Engineer: A methionine on one of the target's helices lies amid leucines and an isoleucine, with arginines nearby. The protein is a head-tail connector from Staphylococcus, and the binder is a 90-residue miniprotein.

The target sequence is: MLTLELEDVKDRLRIDHDFDDDEIEGLIIASEQQVQGAVSGYGKADAFYEENMLYRLAVINQVGHHYENRSSSSQFAKHDVPHSSLALIQSLRGAYAVWKLDASNTE

The starting binder is: SDDEVVDFGQISPEMIREAIEDQLAALRRRNPDRPEKVEAYIAQLFRQFATLRRLAAGDPSMQRAAADAMRFLEDLIRAVRREIVEKARQ

Predicted complex (target, then binder):
Amino acid sequence: MLTLELEDVKDRLRIDHDFDDDEIEGLIIASEQQVQGAVSGYGKADAFYEENMLYRLAVINQVGHHYENRSSSSQFAKHDVPHSSLALIQSLRGAYAVWKLDASNTE
Amino acid sequence: SDDEVVDFGQISPEMIREAIEDQLAALRRRNPDRPEKVEAYIAQLFRQFATLRRLAAGDPSMQRAAADAMRFLEDLIRAVRREIVEKARQ
């Protein structure tokens, strides 16, 4: 599911030009898929991600990390998971587990 | 330079405050004159950042950013609660 707009991500990352828009779009798509995969896997979780601040921060953190490292000669930076992303993903996994239980256990 | 601030990635206390303000503004646009909905959302955000702070035990920068967000949310929720009281007097 795609929840973030290019211009919102650029604003958060303080990118004030259009030269890298195609690359940033690709990073957003990849980052949303990566974070959602780590948090909910194959689960139907669109409602959990909609307007979820921690999820948006996790995606922006991933995009920013890869974008800043795009001009670096270190291709291994693209495979790194920063500590801040790990903590955000772990927090989201805990929140998702509770959200999923509440959704299924409201009867 | 090779700055350890990169360990926090692209998230700063300022970015978090701006994101909170933007999301609350959007919530108010969707729910005009419903400060009780704003209050509930702020309380939800506070709990989320409290959880993040606990889970970021090995990341002092993330802990500080989460604690900063929590203090900011406390200020916001007090203001919204005053708004709710004022609305109830009308």
């Amino acid at each position: 599911m795609l929840t973030l707009e290019l211009e919102d991500v650029k604003d958060r990352l303080r990118i004030d030009h259009d030269f890298d828009d195609d690359e940033i779009e690709g990073l957003i798509i990849a980052s949303e898929q990566q974070v959602q995969g780590a948090v909910s896997g194959y689960g139907k979780a669109d409602a959990f991600y909609e307007e979820n601040m921690l999820y948006r921060l996790a995606v922006i953190n991933q995009v920013g990390h890869h974008y800043e490292n795009r001009s670096s000669s270190s291709q291994f930076a693209k495979h790194d998971v920063p500590h801040s992303s790990l903590a955000l993903i772990q927090s989201l996994r805990g929140a998702y587990a509770v959200w999923k239980l509440d959704a299924s256990n409201t009867e | 330079s090779d700055d350890e601030v990169v360990d926090f990635g692209q998230i700063s206390p300022e970015m978090i405050r701006e994101a909170i303000e933007d999301q609350l503004a959007a919530l108010r646009r969707r729910n005009p004159d419903r400060p009780e909905k704003v209050e509930a959302y702020i309380a939800q955000l506070f709990r989320q950042f409290a959880t993040l702070r606990r889970l970021a035990a090995g990341d002092p920068s993330m802990q500080r950013a989460a604690a900063d967000a929590m203090r900011f949310l406390e200020d916001l929720i007090r203001a919204v609660r005053r708004e709710i009281v004022e609305k109830a007097r009308q």

How does the binder sit on that site?

Analyst: Every structure and outcome here comes from a computed model, so each is plausible but unconfirmed by measurement. The binder's first two helices cover the target's Met53, Leu54, Leu57 and Ile60, with the second reaching Ala87, Leu88 and Ser91. An early binder loop runs past the target's Asn61. Each candidate is compared with the template, the best design so far.

Engineer: Take isoleucine 16 to leucine, in the binder's first helix. The isoleucine only grazes the target's Leu57.

Analyst: That is a predicted loss, with no reliable bound arrangement. So light a contact does not explain the result.

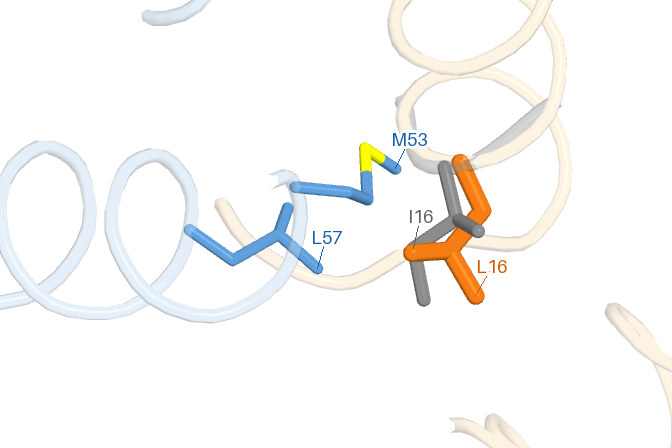
Isoleucine 16 to leucine near the target's Met53 and Leu57, with the old side chain gray, the new one orange and target residues blue. Only one of the repeated predictions is pictured each time, with dashes for its possible hydrogen bonds; the text goes by what most predictions agree on, which may be fewer bonds.

Engineer: What about phenylalanine 8 to tyrosine, leucine 45 to tyrosine, leucine 52 to isoleucine and alanine 56 to isoleucine? On the target, Leu45 meets Met53, and Leu52 meets Ala87, Leu88 and Ser91. Phe8 skims Ser84, and Ala56 skims Ala87.

Analyst: The candidate underperforms in silico and finds no dependable pose. Added bulk may crowd the second helix, but no single replacement can be blamed.

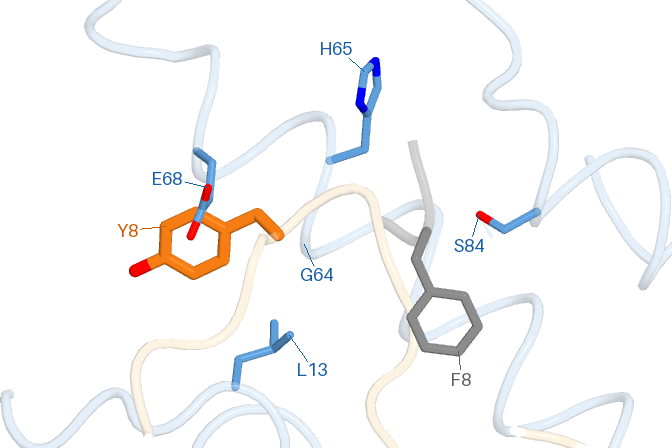
Phenylalanine 8 to tyrosine, overlaid on the template's pose, near the target's Leu13, Gly64, His65, Glu68 and Ser84.

Engineer: And leucine 52 to methionine alone, against that same target patch of Ala87, Leu88 and Ser91?

Analyst: It is expected to be a weaker binder, and its placement is uncertain. The patch may prefer leucine's particular shape, since hydrophobicity alone seems insufficient.

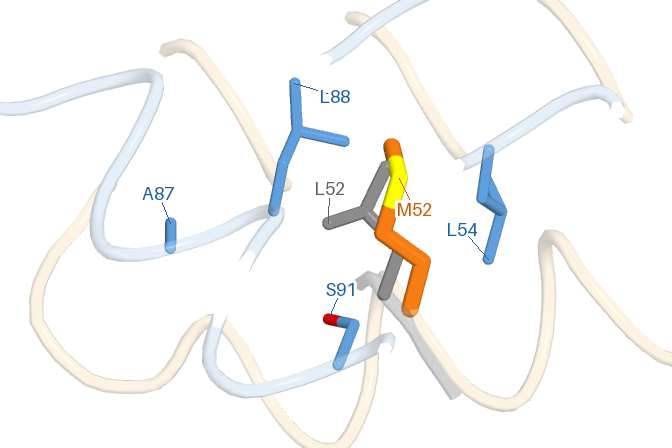
Leucine 52 to methionine beside the target's Leu54, Ala87, Leu88 and Ser91.

Engineer: Glu18, in the first helix, forms a salt bridge with the target's Arg14. What does glutamate 18 to alanine do?

Analyst: It brings a predicted loss and no trustworthy pose. Alanine may be too short to offer anything to this charged edge.

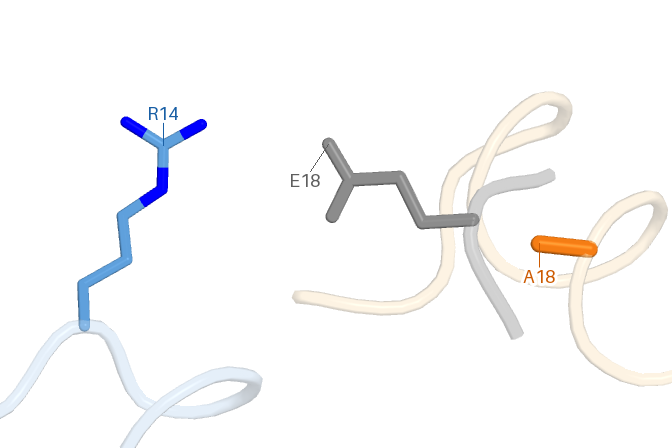
Glutamate 18 to alanine opposite the target's Arg14.

Engineer: One turn along, the binder's Asp22 pairs with the target's Arg12. How does aspartate 22 to tryptophan fare?

Analyst: It underperforms badly in silico, with no convincing complex. A large neutral ring cannot make the salt bridge and probably fits poorly among the charged neighbours.

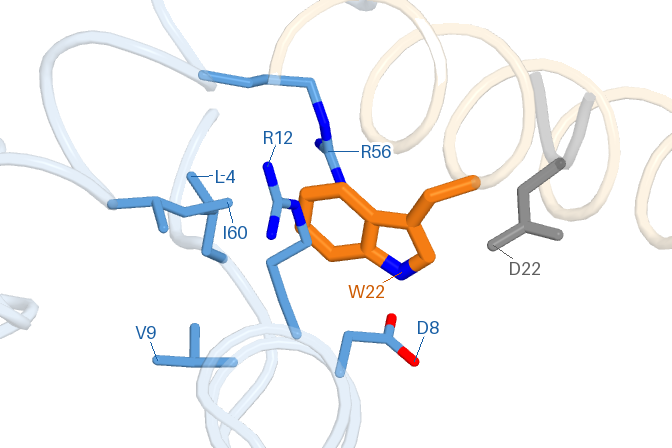
Aspartate 22 to tryptophan near the target's Asp8, Arg12, Arg56 and Ile60.

Engineer: Consider glutamine 10 to glycine, in the early loop. The glutamine lies against the target's Gly64 and Glu68, hydrogen bonds to Glu68, and makes a backbone hydrogen bond with Asn61.

Analyst: A weaker binder is expected, and the model cannot place it with confidence. Glycine removes the side chain and may loosen the loop.

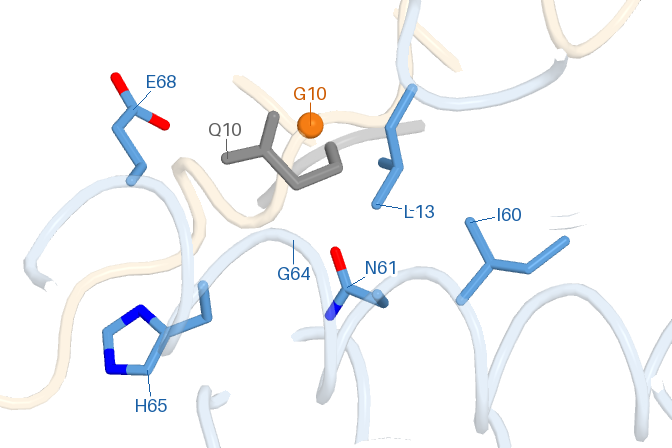
Glutamine 10 to glycine near the target's Asn61, Gly64 and Glu68.

Engineer: Now take phenylalanine 8 to glutamate, glutamine 10 to isoleucine, leucine 55 to serine and aspartate 59 to asparagine. Besides the loop contacts already described, Leu55 rests on the target's Ser91, and Asp59 hydrogen bonds to the backbone of its Ser84.

Analyst: This is a large predicted gain, and it becomes the template. Ile10 keeps the Asn61 bond and nestles against the target's Leu13, Ile60, Asn61 and Gly64. Ser55 meets the target's Gln90 and Ser91, while Glu8 and Asn59 make only glancing contact. The binder's Gly9 adds a backbone hydrogen bond with the target's Ser84. The hydrophobic packing at position 10 is a plausible cause, though the credit belongs to the set.

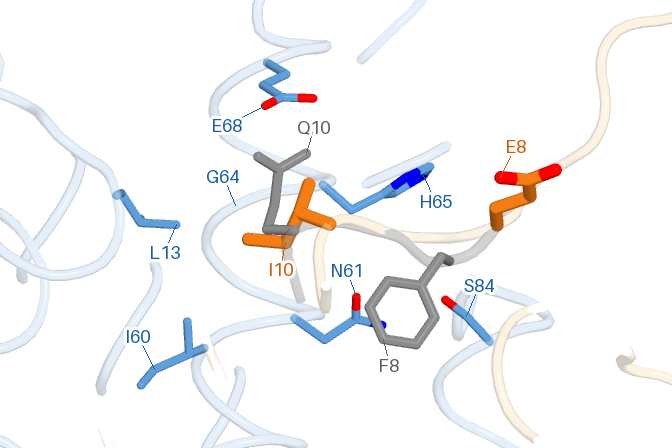
Glutamine 10 to isoleucine and phenylalanine 8 to glutamate near the target's Leu13, Ile60, Asn61, Gly64 and Ser84.

Engineer: What of isoleucine 20 to threonine, serine 55 to histidine, alanine 56 to valine and asparagine 59 to histidine? Ser55 touches the target's Gln90 and Ser91. Ile20 just brushes the target's Met53, Ala56 its Ala87, and Asn59 its His83 and Ser84.

Analyst: The predicted loss is large. His55 also reaches the target's Ala87, His59 leans on its His83, and the other two remain marginal. The contacts give no clear cause, although bulk along this edge may be unwelcome.

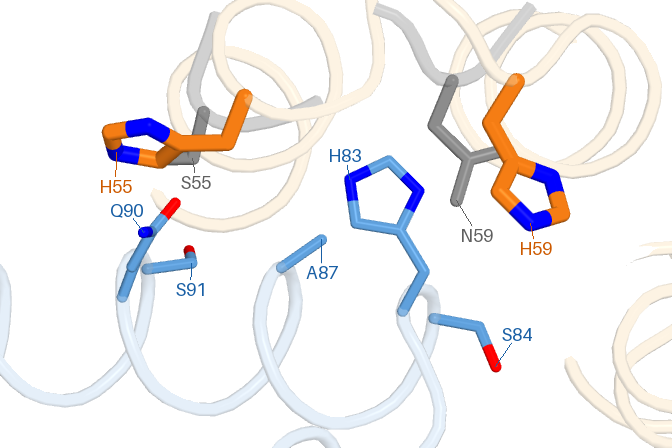
Serine 55 to histidine and asparagine 59 to histidine near the target's His83, Ser84, Ala87, Gln90 and Ser91.

Engineer: Another candidate combines glutamate 8 to glutamine, alanine 19 to leucine, glutamine 48 to histidine and methionine 62 to tyrosine. On the target, Glu8 grazes Ser84, Ala19 touches Met53, Gln48 contacts Leu54 and hydrogen bonds to Asn52, and Met62 meets Leu88.

Analyst: It is expected to be a much weaker binder. Leu19 and Tyr62 touch more of the target, but Gln8 drifts away, His48 lacks the Asn52 bond, and the binder's Gly9 loses its Ser84 bond. Those losses may outweigh the packing, but the four effects cannot be separated.

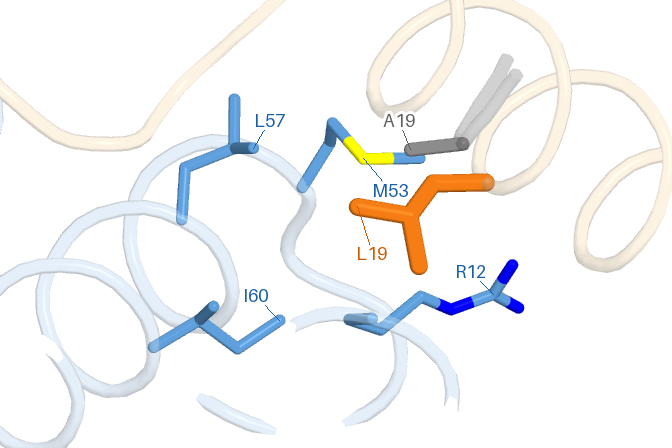
Alanine 19 to leucine among the target's Arg12, Met53, Leu57 and Ile60.

Engineer: What about isoleucine 10 to glycine alone? The isoleucine sits against the target's Leu13, Ile60, Asn61 and Gly64.

Analyst: That underperforms heavily in silico. The backbone bond with Asn61 survives, but the packing disappears, and the binder's Leu52 slips off the target's Ala87. The loop apparently needs a side chain here to anchor it.

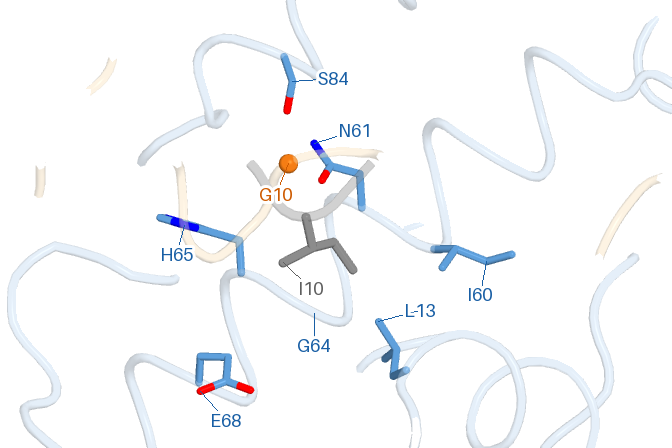
Isoleucine 10 to glycine near the target's Leu13, Ile60, Asn61 and Gly64.

Engineer: The binder's Gln23 lies on the target's Met53. What happens with glutamine 23 to methionine?

Analyst: The prediction is essentially unchanged, so the template stays. Met23 additionally reaches the target's Glu51 and Arg56, but those charged residues probably offer a hydrophobic side chain little reward.

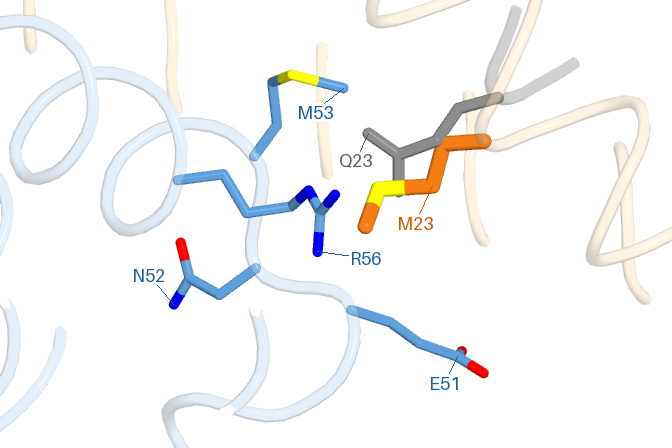
Glutamine 23 to methionine near the target's Glu51, Met53 and Arg56.

Engineer: And alanine 19 to methionine, in the first helix? The alanine touches only the target's Met53.

Analyst: It outperforms the template in silico and takes its place. Met19 spans the target's Arg12, Met53, Arg56, Leu57 and Ile60, probably filling space that alanine leaves empty. The binder's Met15 also meets the target's Ile60, though the Gly9 bond drops out. Leucine's earlier loss comes with other replacements, so it does not rule out a large residue here.

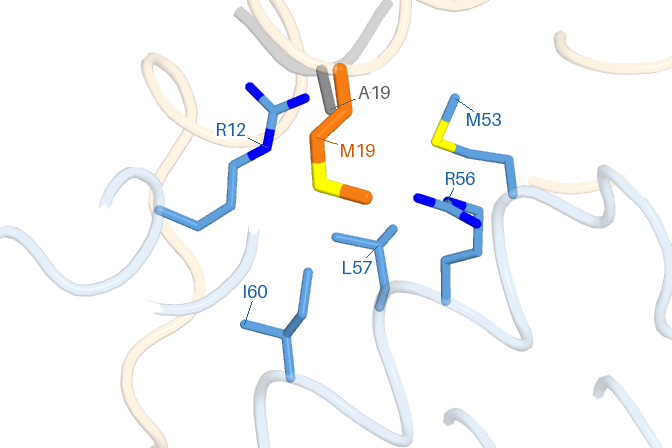
Alanine 19 to methionine among the target's Arg12, Met53, Arg56, Leu57 and Ile60.

Engineer: Consider isoleucine 10 to proline, isoleucine 11 to valine, glutamate 18 to aspartate and phenylalanine 49 to tyrosine. On the target, Ile10 now contacts Leu13, Ile60 and Asn61, and Ile11 contacts Leu57 and Asn61. Glu18 pairs with Arg12 and Arg14, and Phe49 covers Met53, Leu54 and Leu57.

Analyst: Together they give a predicted loss. Pro10 lacks the backbone bond with Asn61, although Val11 makes one, and the shorter Asp18 scarcely reaches the arginines. Tyr49 keeps its partners but brings a hydroxyl to a hydrophobic patch. Any of these could contribute.

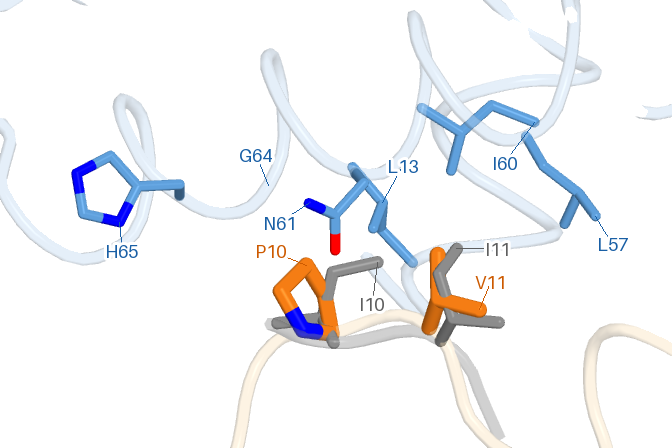
Isoleucine 10 to proline and isoleucine 11 to valine near the target's Leu13, Leu57, Asn61 and Gly64.

Engineer: How does glutamine 23 to methionine fare on this template? Here the glutamine touches the target's Met53 and hydrogen bonds to the backbone of its Glu51.

Analyst: It performs about equally in silico and is not kept. Met23 lies against the target's Glu51, Met53 and Arg56, perhaps trading the hydrogen bond for packing of similar worth.

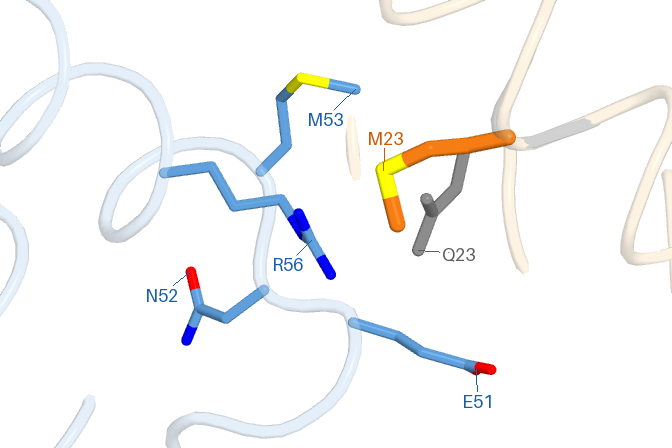
Glutamine 23 to methionine beside the target's Glu51, Asn52, Met53 and Arg56.

Engineer: Take isoleucine 11 to alanine, isoleucine 20 to phenylalanine, glutamine 23 to arginine and serine 55 to aspartate. On the target, Ile11 meets Leu57 and Asn61, Ile20 grazes Met53, Gln23 contacts Glu51 and Met53, and Ser55 touches Ala87 and hydrogen bonds to Ser91.

Analyst: A far weaker binder is expected. Phe20 settles on Met53, and Asp55 keeps the Ser91 bond. Arg23 pairs with Glu51 but approaches the target's like-charged Arg56. Ala11 loses Leu57, and the binder's Ile10 comes away from the target's Leu13 and Ile60. An unseated loop is one possible explanation.

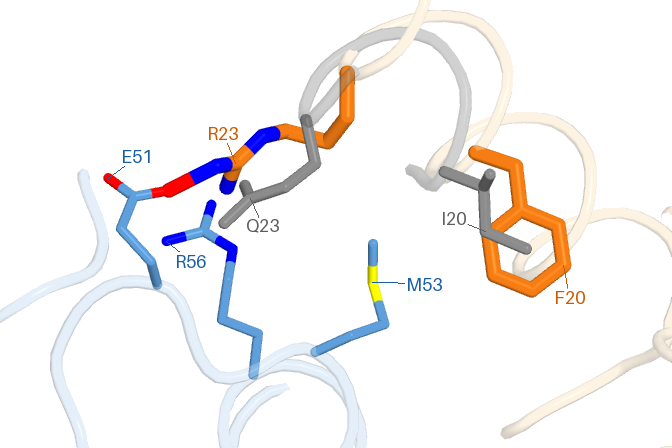
Glutamine 23 to arginine and isoleucine 20 to phenylalanine near the target's Glu51, Met53 and Arg56.

Engineer: What about methionine 19 to alanine, aspartate 22 to glutamate, isoleucine 42 to valine and serine 55 to isoleucine? Met19 covers the patch around the target's Met53, and Asp22 pairs with its Arg12 while lying near its Asp8. Ile42 has no lasting target contact, and Ser55 bonds to the target's Ser91.

Analyst: That is a large predicted loss, with no reliable pose. Undoing the useful Met19 probably contributes, but the others may too.

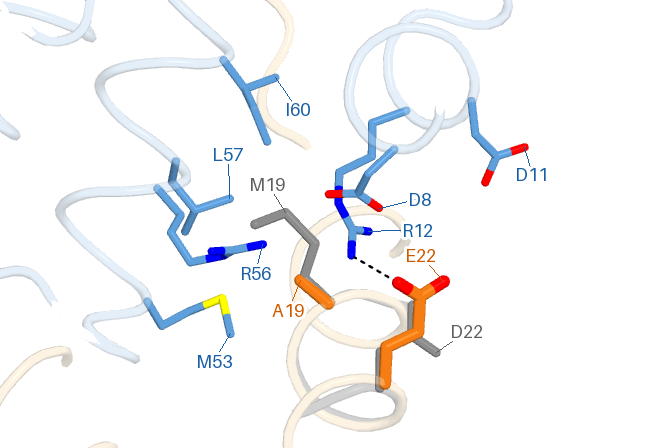
Methionine 19 to alanine and aspartate 22 to glutamate near the target's Asp8, Arg12, Met53, Leu57 and Ile60.

Engineer: And isoleucine 10 to valine? The isoleucine rests on the target's Leu13, Ile60 and Asn61, with the backbone bond to Asn61.

Analyst: This one is expected to be a stronger binder and becomes the template. Val10 keeps that bond and sits against the target's Leu13 and Gly64. The binder's Asp22 also no longer lies close to the target's like-charged Asp8. Valine may fit more comfortably than isoleucine while supplying the anchor that glycine lacks.

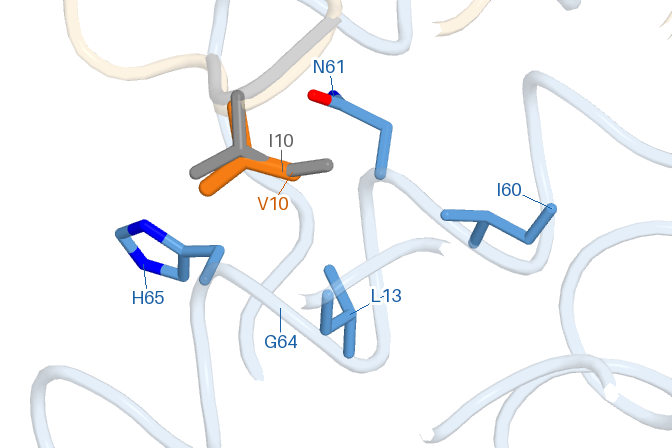
Isoleucine 10 to valine near the target's Leu13, Ile60, Asn61 and Gly64.

Engineer: Next door, Ile11 contacts the target's Leu57 and Asn61. What does isoleucine 11 to valine do?

Analyst: There is no real predicted change, and isoleucine stays. Valine retains both partners, so the extra carbon seems dispensable.

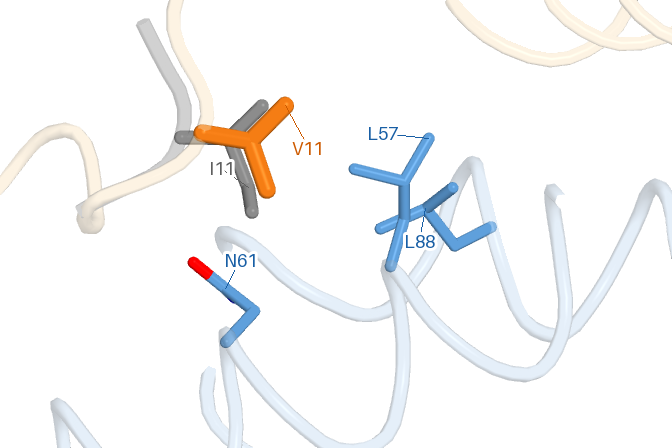
Isoleucine 11 to valine near the target's Leu57, Asn61 and Leu88.

Engineer: What about glutamate 18 to arginine, where the glutamate pairs with the target's Arg14?

Analyst: It draws level in silico, and the template stands. Arg18 pairs with the target's Asp11 instead, while coming near its Arg12. This edge carries both charges, so a long side chain of either sign can apparently find a partner.

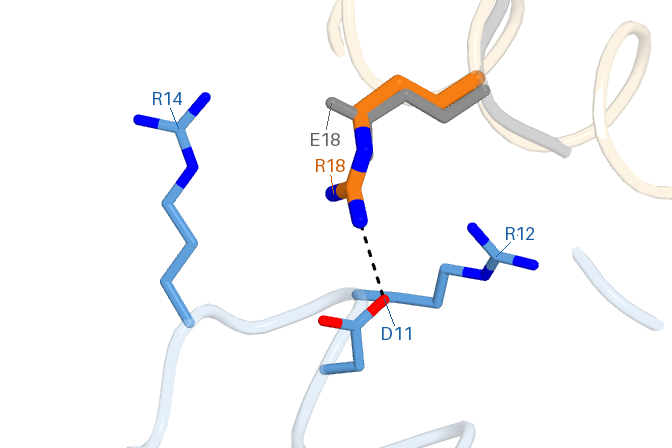
Glutamate 18 to arginine near the target's Asp11, Arg12 and Arg14.

Engineer: Which design comes out best overall?

Analyst: The template carrying Glu8, Val10, Met19, Ser55 and Asn59. It is expected to be a much stronger binder than the start, and its interface is modelled with confidence.

Its sequence is: SDDEVVDEGVISPEMIREMIEDQLAALRRRNPDRPEKVEAYIAQLFRQFATLRRSAAGNPSMQRAAADAMRFLEDLIRAVRREIVEKARQ

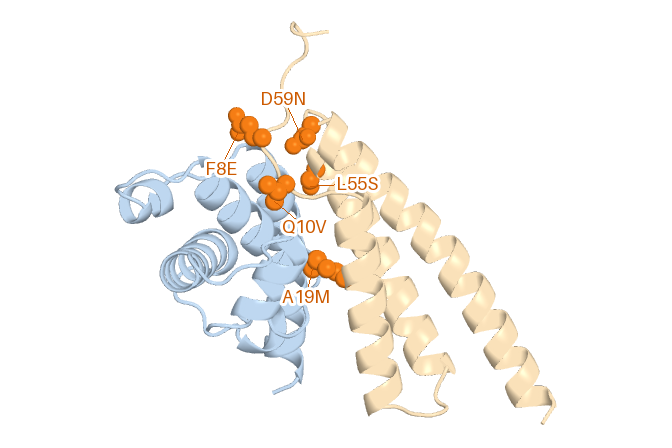
The final complex, with the target pale blue, the binder pale orange and side chains that differ from the start as orange spheres.

Engineer: So what does this target want from a binder?

Analyst: The predictions favor hydrophobic cover over the target's Met53, Leu54, Leu57 and Ile60, supplied by the binder's Met19 along with Met15, Ile16, Leu45 and Phe49. They favor a compact branched residue at binder position 10, ideally valine, with its backbone bonded to the target's Asn61, and isoleucine or valine at 11. Leucine at 52 suits the target's Ala87 and Leu88. Around the edge, they favor aspartate at 22 for the target's Arg12 and a long charged residue at 18, while 23 accepts glutamine or methionine.

They disfavor glycine at 10, leucine at 16, alanine at 18, tryptophan at 22 and methionine at 52. Larger residues around 55 and 56 also fare poorly, though that evidence comes only from combined replacements.